# Tuning a minibinder against a bacterial methyltransferase

The target is bacterial 5-methyltetrahydrofolate-homocysteine methyltransferase, the enzyme that makes methionine from homocysteine. The sequence used here may represent just one domain.

Target sequence: MTRTELLHKAARERILLLDGAMGSLIQQYKLTEEGFRGERFTQHPSAVQGNNDLLSLTRPDIISAIHEQYLEAGSDIIETNTFNANSISQADYQMEDLVYELNKASAALAAEAARKFSTADKPRFVAGPWDPPTKQPRCHPM

Starting minibinder, 63 residues: VKESDLYNLRAYDIDDSRPILRPVELPSDYELTEEDRAAIRKLAELNGGKPPPKVVIARRKKR

A model of the two together, with the target as the first chain:
Amino acid sequence: MTRTELLHKAARERILLLDGAMGSLIQQYKLTEEGFRGERFTQHPSAVQGNNDLLSLTRPDIISAIHEQYLEAGSDIIETNTFNANSISQADYQMEDLVYELNKASAALAAEAARKFSTADKPRFVAGPWDPPTKQPRCHPM
Amino acid sequence: VKESDLYNLRAYDIDDSRPILRPVELPSDYELTEEDRAAIRKLAELNGGKPPPKVVIARRKKR
């Protein structure tokens, strides 16, 4: 049975739980501007504090930990850290060139977390990135 | 007891032809198991219930 078939079967048999907001849990880390920049973006010309999607590149440990918190709590589907991973939103940070990399890293972190927590009795799934024209979340096979 | 009143759940269904989540209204008589309720409660506690937990339900075929 493919992962897609497993998702549809599970959804027909029971309610599935998504995760919650990424931003509120990120805020608990109290990251500074330097925290958002990490080592890679020390010389970036504009402020990046508040660019939560960037943390998939600069603080993947935090993003993975948050995904695992939701999986531990019982989430069946976790959403990638890609709320603003598009060129329009990232232009506010002068990071529109990072959009592909942000999406790739965020998807990898979510997929790794879902794989770690998946069992035969409780398979876990990843939703995202958004379909740009419709802005609807997509569920992906892991 | 109506489950939407407990957590203000946001409901979605999944498209049979594409794995896309689409917003739907949660039926007021939708029955949750105690396991579902415990998990929803646990999720809500992680972020103080804001935004409310999100769930996926299967849409049944129309008769």

The site on the target includes a helix spanning T4 to E13, a largely nonpolar loop from R14 to A21, a helix bearing Y70 and A73, and a strand bearing I77 and E79.

All structures and binding outcomes here are computed predictions, not measurements. Each variant carries substitutions in the binder and is compared with its parent, the running best, which begins as the starting design.

## 1. Y30Q/L46M

What follows from Y30Q in a binder loop and L46M in its second helix?

Predicted affinity decreases. M46 keeps the leucine's contact with target Y70 and adds Q69, but Q30 loses the tyrosine's hold on target I15. The pose shifts, and binder D36 also leaves I15. Uncovering that nonpolar side chain may be the cost.

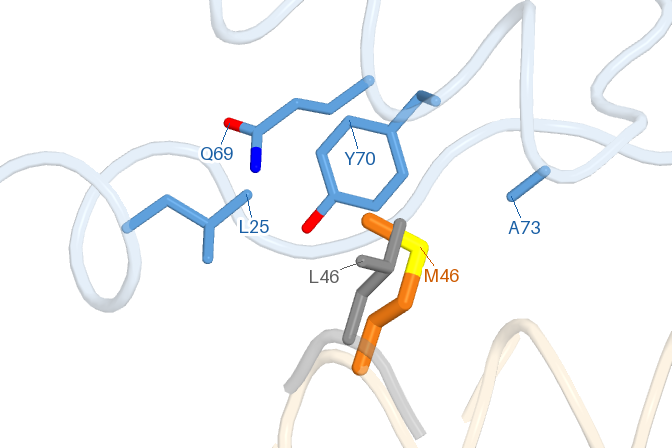
L46M near target Q69 and Y70, with the old side chain gray, the new one orange and target residues blue. Each close-up shows one of several predicted models, with close polar atoms joined by dashes; a bond that most other predictions lack is treated as absent in the text.

## 2. L32K/D36N/L43V/K54L

How does the binder respond to L32K/D36N/L43V/K54L?

Predicted binding is about unchanged. K32 and N36 make little or no contact with target I15, while V43 keeps target Y70 and A73 and trades L17 for D19. L54 gives up a salt bridge to target E79 and a backbone hydrogen bond to L18. Binder P53 now bonds to L18 instead, so rearrangement may compensate. The starting design stays.

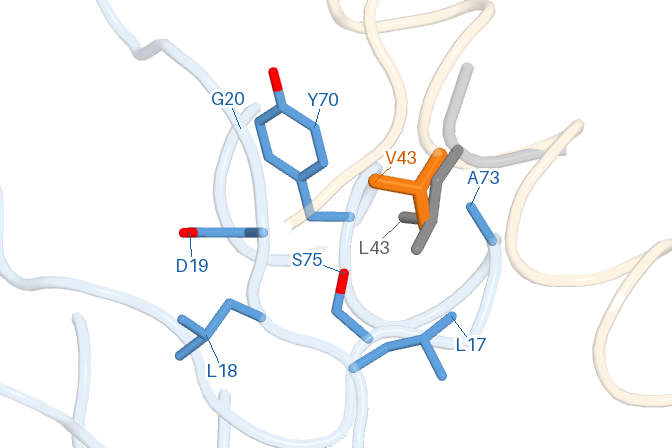
L43V among target L17, D19, Y70 and A73.

## 3. K42L/A58V

What do the more hydrophobic side chains of K42L/A58V do?

The modelled interaction gets weaker. L42 rests against target A73 as the lysine does. V58 contacts target A11 and R12 but lacks the alanine's backbone hydrogen bond to A11. Branched valine may fit this loop poorly, though neither substitution is tested alone.

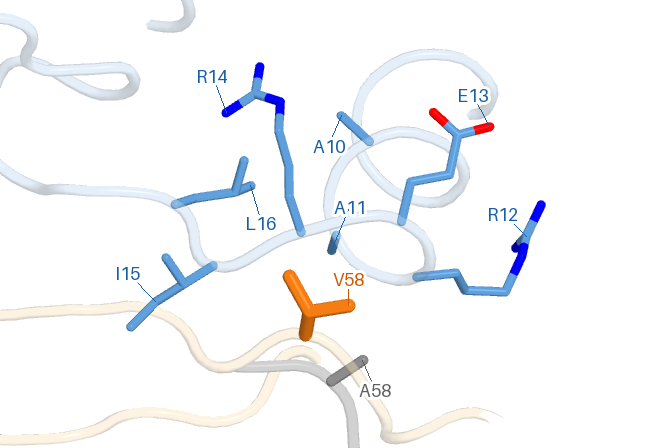
A58V beside target A11 and R12.

## 4. N47Y/V55F/A58V

How does the added bulk of N47Y/V55F/A58V fare?

The variant is predicted to bind far worse. Beforehand, N47 grazes target G20, A21, S24 and Y70, V55 meets target I15, and A58 bonds to target A11. Afterwards the binder cannot be placed reliably, so crowding by the new rings is only a guess.

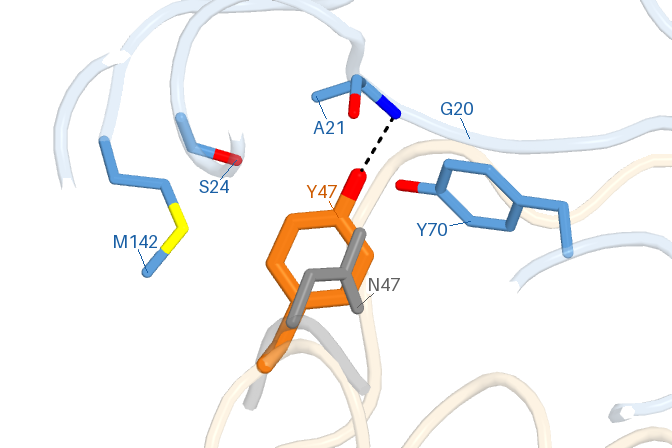
N47Y near target G20, A21, S24 and Y70.

## 5. I14H/L46N

What happens when I14H/L46N makes two interface positions polar?

Predicted affinity decreases sharply. In the running best, I14 in the first strand lies against target L7 and H8, and L46 covers target Y70. The variant has no dependable pose, plausibly because it weakens separate hydrophobic patches at once.

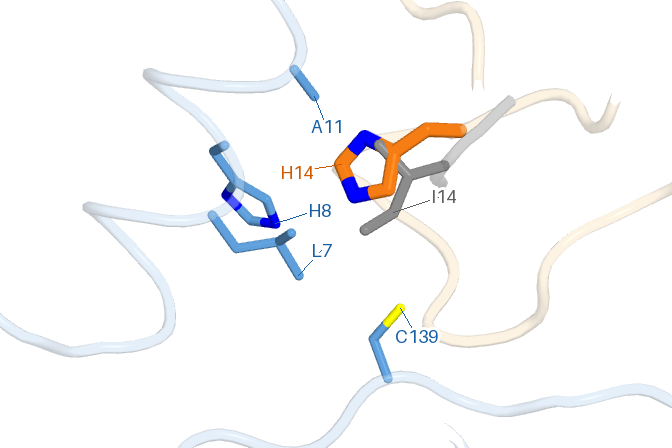
I14H beside target L7 and H8.

## 6. I40F/L43A

Where does I40F/L43A, which redistributes bulk along the second helix, rank?

It scores far below the running best. The original I40 and L43 both meet target L17, and L43 also reaches Y70 and A73. The new arrangement is uncertain, but alanine may leave a hollow that a ring one turn away cannot fill.

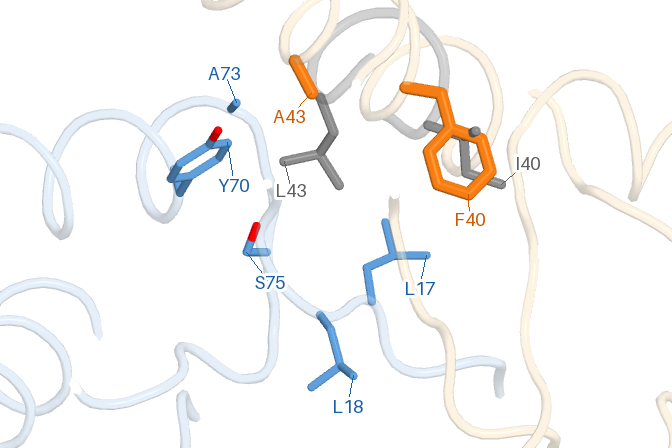
I40F/L43A near target L17, Y70 and A73.

## 7. D15T/P19L/P51V/V56M

Does D15T/P19L/P51V/V56M change the prediction?

Modelled affinity stays about level. L19 keeps the backbone bond to target C139 and reaches T4, H8 and P141. M56 keeps its bond to target L16 while its packing moves from L18 to L7, L16 and I77. Binder positions 15 and 51 remain peripheral. Preserved backbone pairing may explain the tolerance, and nothing is carried forward.

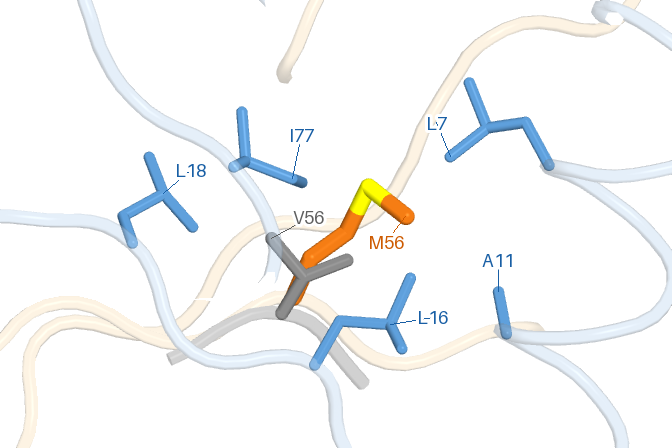
V56M among target L7, L16, L18 and I77.

## 8. D15T/R18W/A58S

What is the effect of D15T/R18W/A58S?

The variant roughly ties with the running best. W18 removes a positive charge near target R138 and lies against T4, L7, H8 and C139. S58 loses the backbone bond to target A11, and T15 still only brushes target H8. Gains and losses may cancel, and the starting design remains.

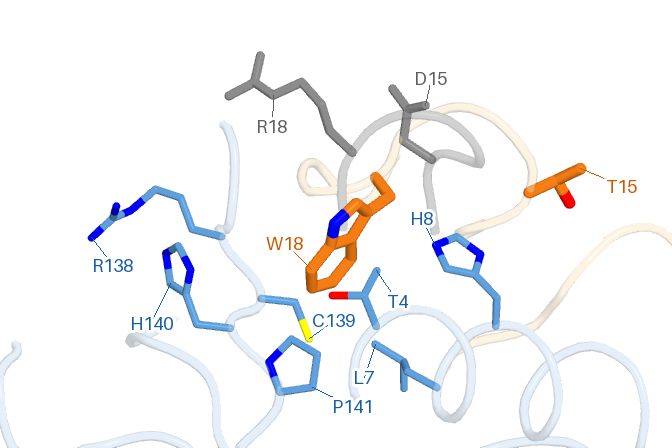
D15T/R18W near target T4, L7, H8 and R138.

## 9. R18T/P19T

How do the neighbouring threonines of R18T/P19T perform?

Predicted affinity increases, making this the running best. T18 removes the like-charge pairing with target R138. In the second strand, T19 keeps the backbone pairing with target C139 and adds a hydrogen bond to its backbone, which proline cannot donate. Either could help, although removing the charge brings no net gain in variant 8.

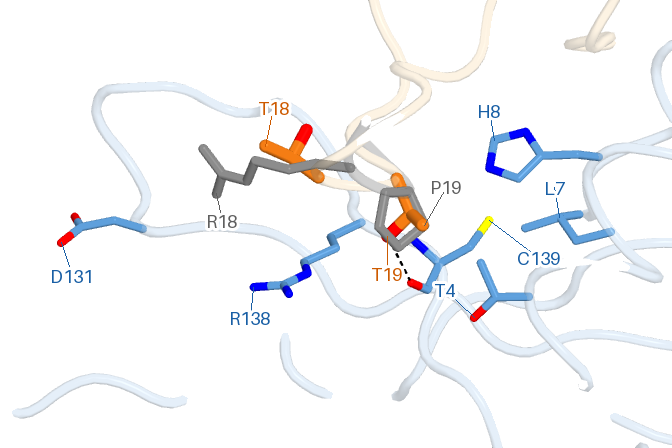
R18T/P19T beside target R138 and C139.

## 10. D16G/N47H/K54R

With the threonines in place, what does D16G/N47H/K54R do?

The modelled interaction gets weaker. H47 keeps a hydrogen bond to target Y70 and gains one to S24, but loses the asparagine's bond to the A21 backbone. R54 retains the salt bridge to target E79 without packing against L18. The pose shifts, and binder G16 and I14 leave target H8. Flexible glycine or the larger side chains could be responsible.

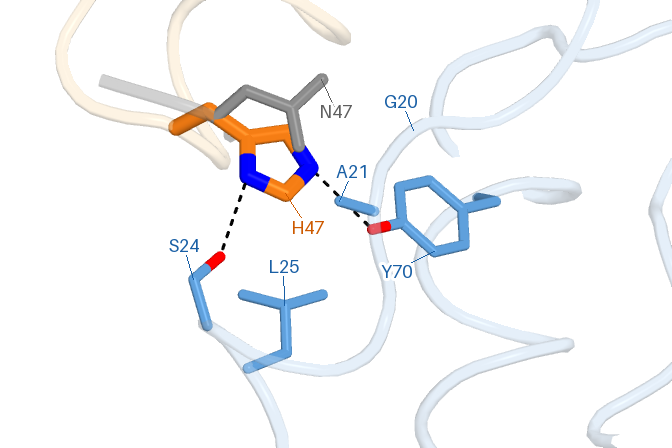
N47H among target G20, A21, S24 and Y70.

## 11. L43S/N47Y

What comes of L43S/N47Y in the second helix?

Predicted binding is far worse. Serine replaces the leucine covering target L17, and tyrosine replaces the asparagine bonded to target A21 and Y70. No trustworthy pose emerges. As in variants 4 and 6, a very small residue at 43 or a large ring at 47 is suspect.

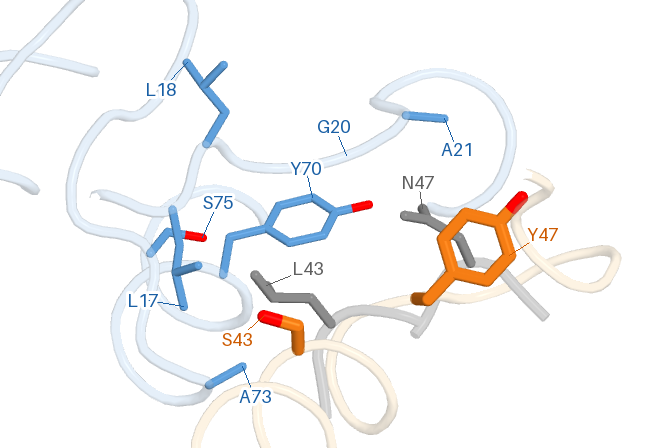
L43S/N47Y laid onto the earlier design's pose, near target L17, A21 and Y70.

## 12. Y30R/L46F

How does Y30R/L46F, removing one ring and adding another, compare?

It scores far below the running best. Y30 ordinarily covers target I15 and L46 meets target Y70, but the variant's placement is too uncertain to interpret. Arginine may suit I15 poorly, or phenylalanine may crowd Y70.

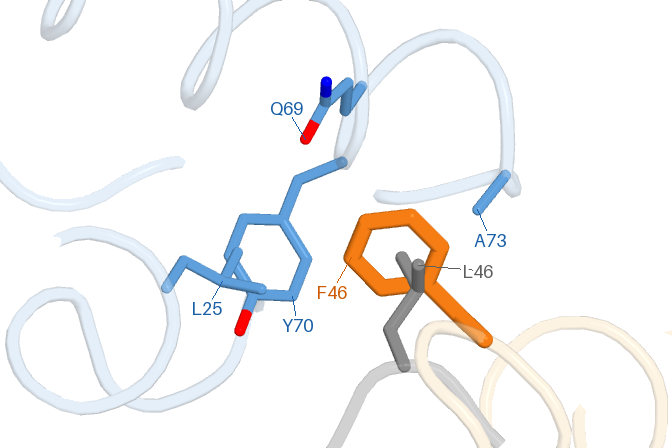
L46F near target Q69, Y70 and A73.

## 13. D16P/I20E/K42R

What does D16P/I20E/K42R do to the interface?

The modelled interaction gets stronger, and all three substitutions are kept. R42 stays against target A73 and adds a hydrogen bond to its backbone. E20 moves from target Q136 to R138, an opposite charge, though it also nears the like-charged D131. P16 still only skims target H8 but may stiffen its own loop. Their contributions cannot be separated.

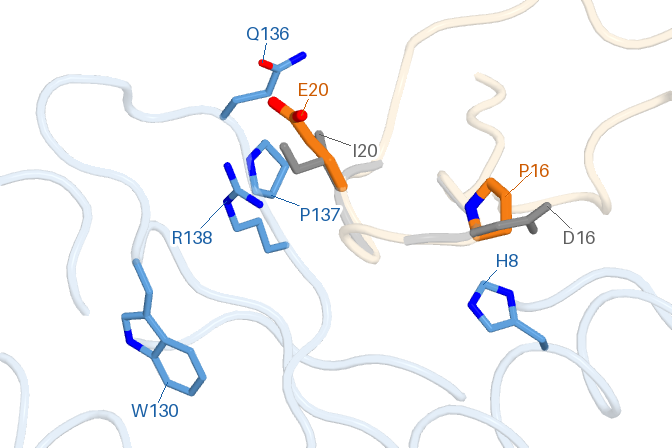
D16P/I20E near target H8, Q136 and R138.

## 14. A39N/I40V/N47F/V55F

How does the new running best take A39N/I40V/N47F/V55F?

Predicted affinity decreases greatly. F47 contacts target G20, L25 and Y70 but cannot make the asparagine's hydrogen bonds to A21, S24 and Y70. Shorter V40 nearly loses target L17, which N39 now meets, and F55 leaves target I15. Both lost hydrogen bonds and looser packing probably contribute.

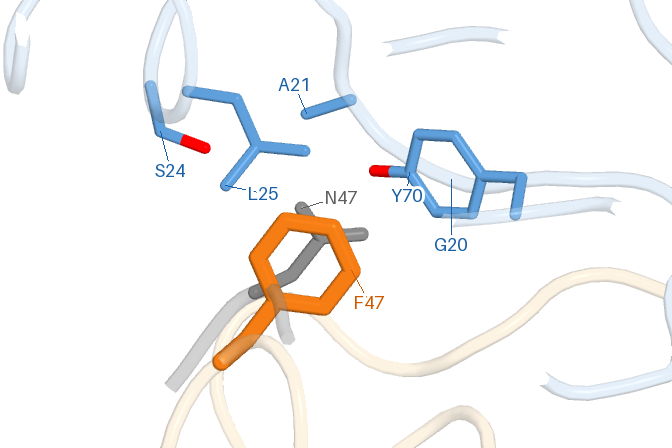
N47F among target G20, S24, L25 and Y70.

## 15. D36Q/P53V/A58H/K61Y

What results from D36Q/P53V/A58H/K61Y?

The variant is predicted to bind better and becomes the running best. Y61 lies along target E13, R14 and I15, where the lysine has no lasting contact. H58 extends from target R12 to H8 and A11, and Q36 bonds to the backbone of target I15. V53 makes no stable contact. Elsewhere, binder T19 gains target A127 and G128, while binder I14 leaves target L7 and H8. Broader coverage by the binder's tail is a plausible explanation.

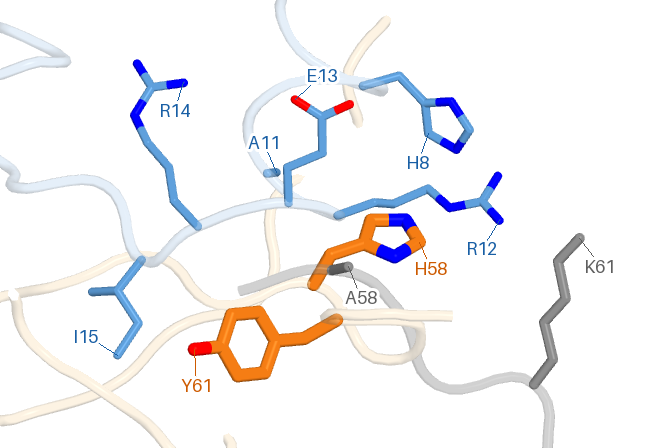
A58H/K61Y along target H8, R12, E13, R14 and I15.

## 16. P16T/K54Y/H58F/R63E

Where does P16T/K54Y/H58F/R63E land?

The modelled interaction gets much weaker. Y54 loses both target L18 and E79, and F58 abandons the target's first helix for I15. T16 loses target L7, and E63 loses a hydrogen bond to target R12. Since variant 2 tolerates losing the salt bridge, the wider disruption is the likelier cause.

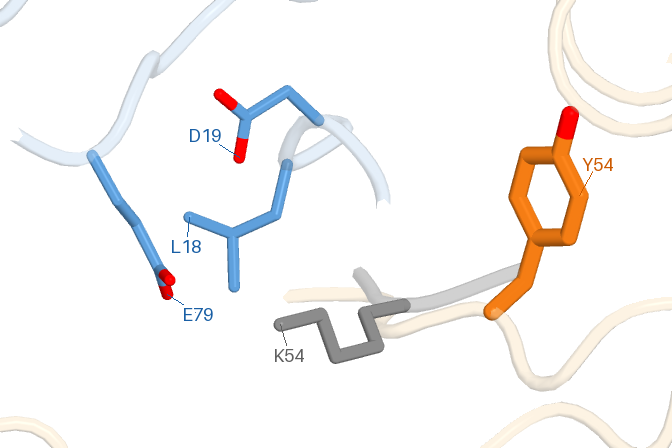
K54Y near target L18, D19 and E79.

## 17. S17K/Y30L/P52R

What do two added positive charges and a leucine, S17K/Y30L/P52R, bring?

Predicted affinity decreases. L30 preserves the contact with target I15, and neither K17 nor R52 engages the target steadily, so local contacts explain little. Farther off, binder T19 loses target A127 and G128 as binder I14 returns to target L7 and H8.

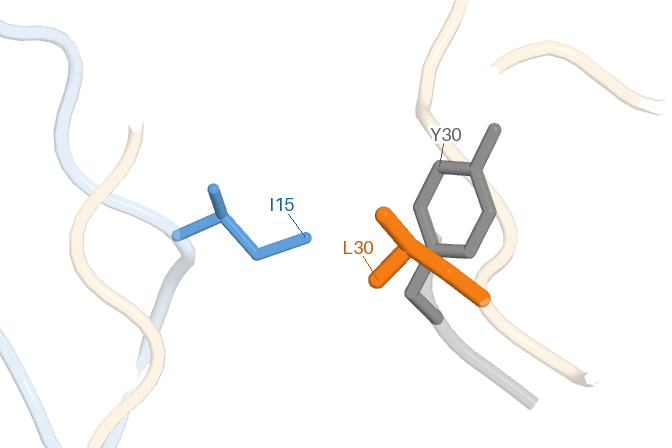
Y30L beside target I15.

## 18. P16V/Q36V/K54S

How do the compact side chains of P16V/Q36V/K54S fare?

The variant scores below the running best. S54 keeps its backbone bond to target L18 but cannot form the salt bridge to E79. V36 touches target I15 without the glutamine's hydrogen bond, and V16 largely withdraws from target L7 and H8. These losses may add up.

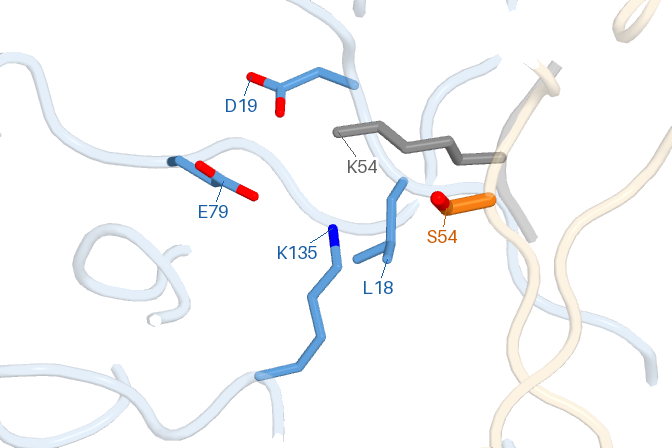
K54S near target L18 and E79.

## 19. T18R/H58M/K62R

What happens with T18R/H58M/K62R, which restores the original R18?

It is predicted to bind worse. M58 keeps target R12 but loses H8 and A11, and R62 loses the lysine's backbone bond to target R12. R18 merely brushes target H8, so a loosened tail fits the contacts better than renewed repulsion does.

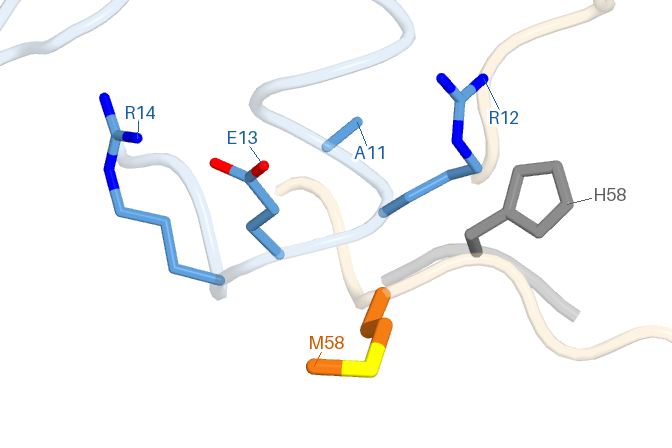
H58M near target A11 and R12, with the old binder laid onto the new pose.

## What the target wants from a binder

The best design overall is variant 15, which is predicted to bind far better than the start, with a confidently modelled interface. It carries D16P/R18T/P19T/I20E/D36Q/K42R/P53V/A58H/K61Y.

Final sequence: VKESDLYNLRAYDIDPSTTELRPVELPSDYELTEEQRAAIRRLAELNGGKPPVKVVIHRRYKR

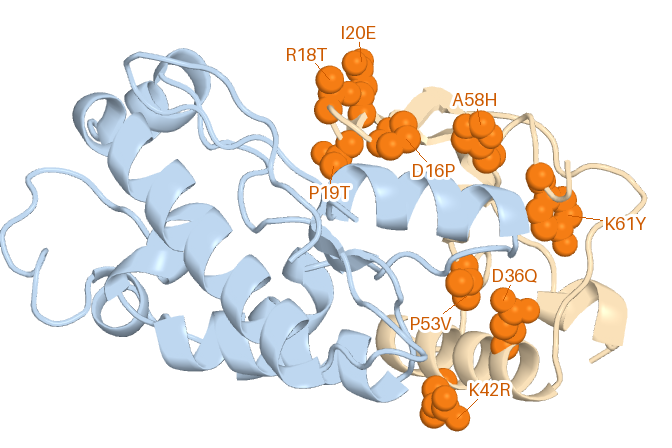
The final complex, with the target pale blue, the binder pale orange and side chains that differ from the start as orange spheres.

Because substitutions always come in groups, preferences at single positions are inferences. The predictions favor nonpolar cover for the target's I15 to L18 stretch: binder Y30, L32, V55 and I57 on I15, I40 and L43 on L17, and L21 and V56 on L18. Binder K54 and V56 add backbone pairing there, and methionine is tolerated at 56. K54 also bridges to target E79, though one rearranged variant manages without that.

On the second helix, they favor aliphatic side chains at 43 and 46 against target Y70, a compact hydrogen-bonding asparagine at 47, and glutamine at 36 and arginine at 42 to reach the target's backbone. Elsewhere they favor binder P16, T18 and T19, with H58 and Y61 spread along the target's first helix and adjoining loop.

The predictions disfavor combinations that put rings at binder 47 or 55, very small residues at 43, or polar replacements at 14, 30 and 46, as well as those that loosen the tail from the target around R12.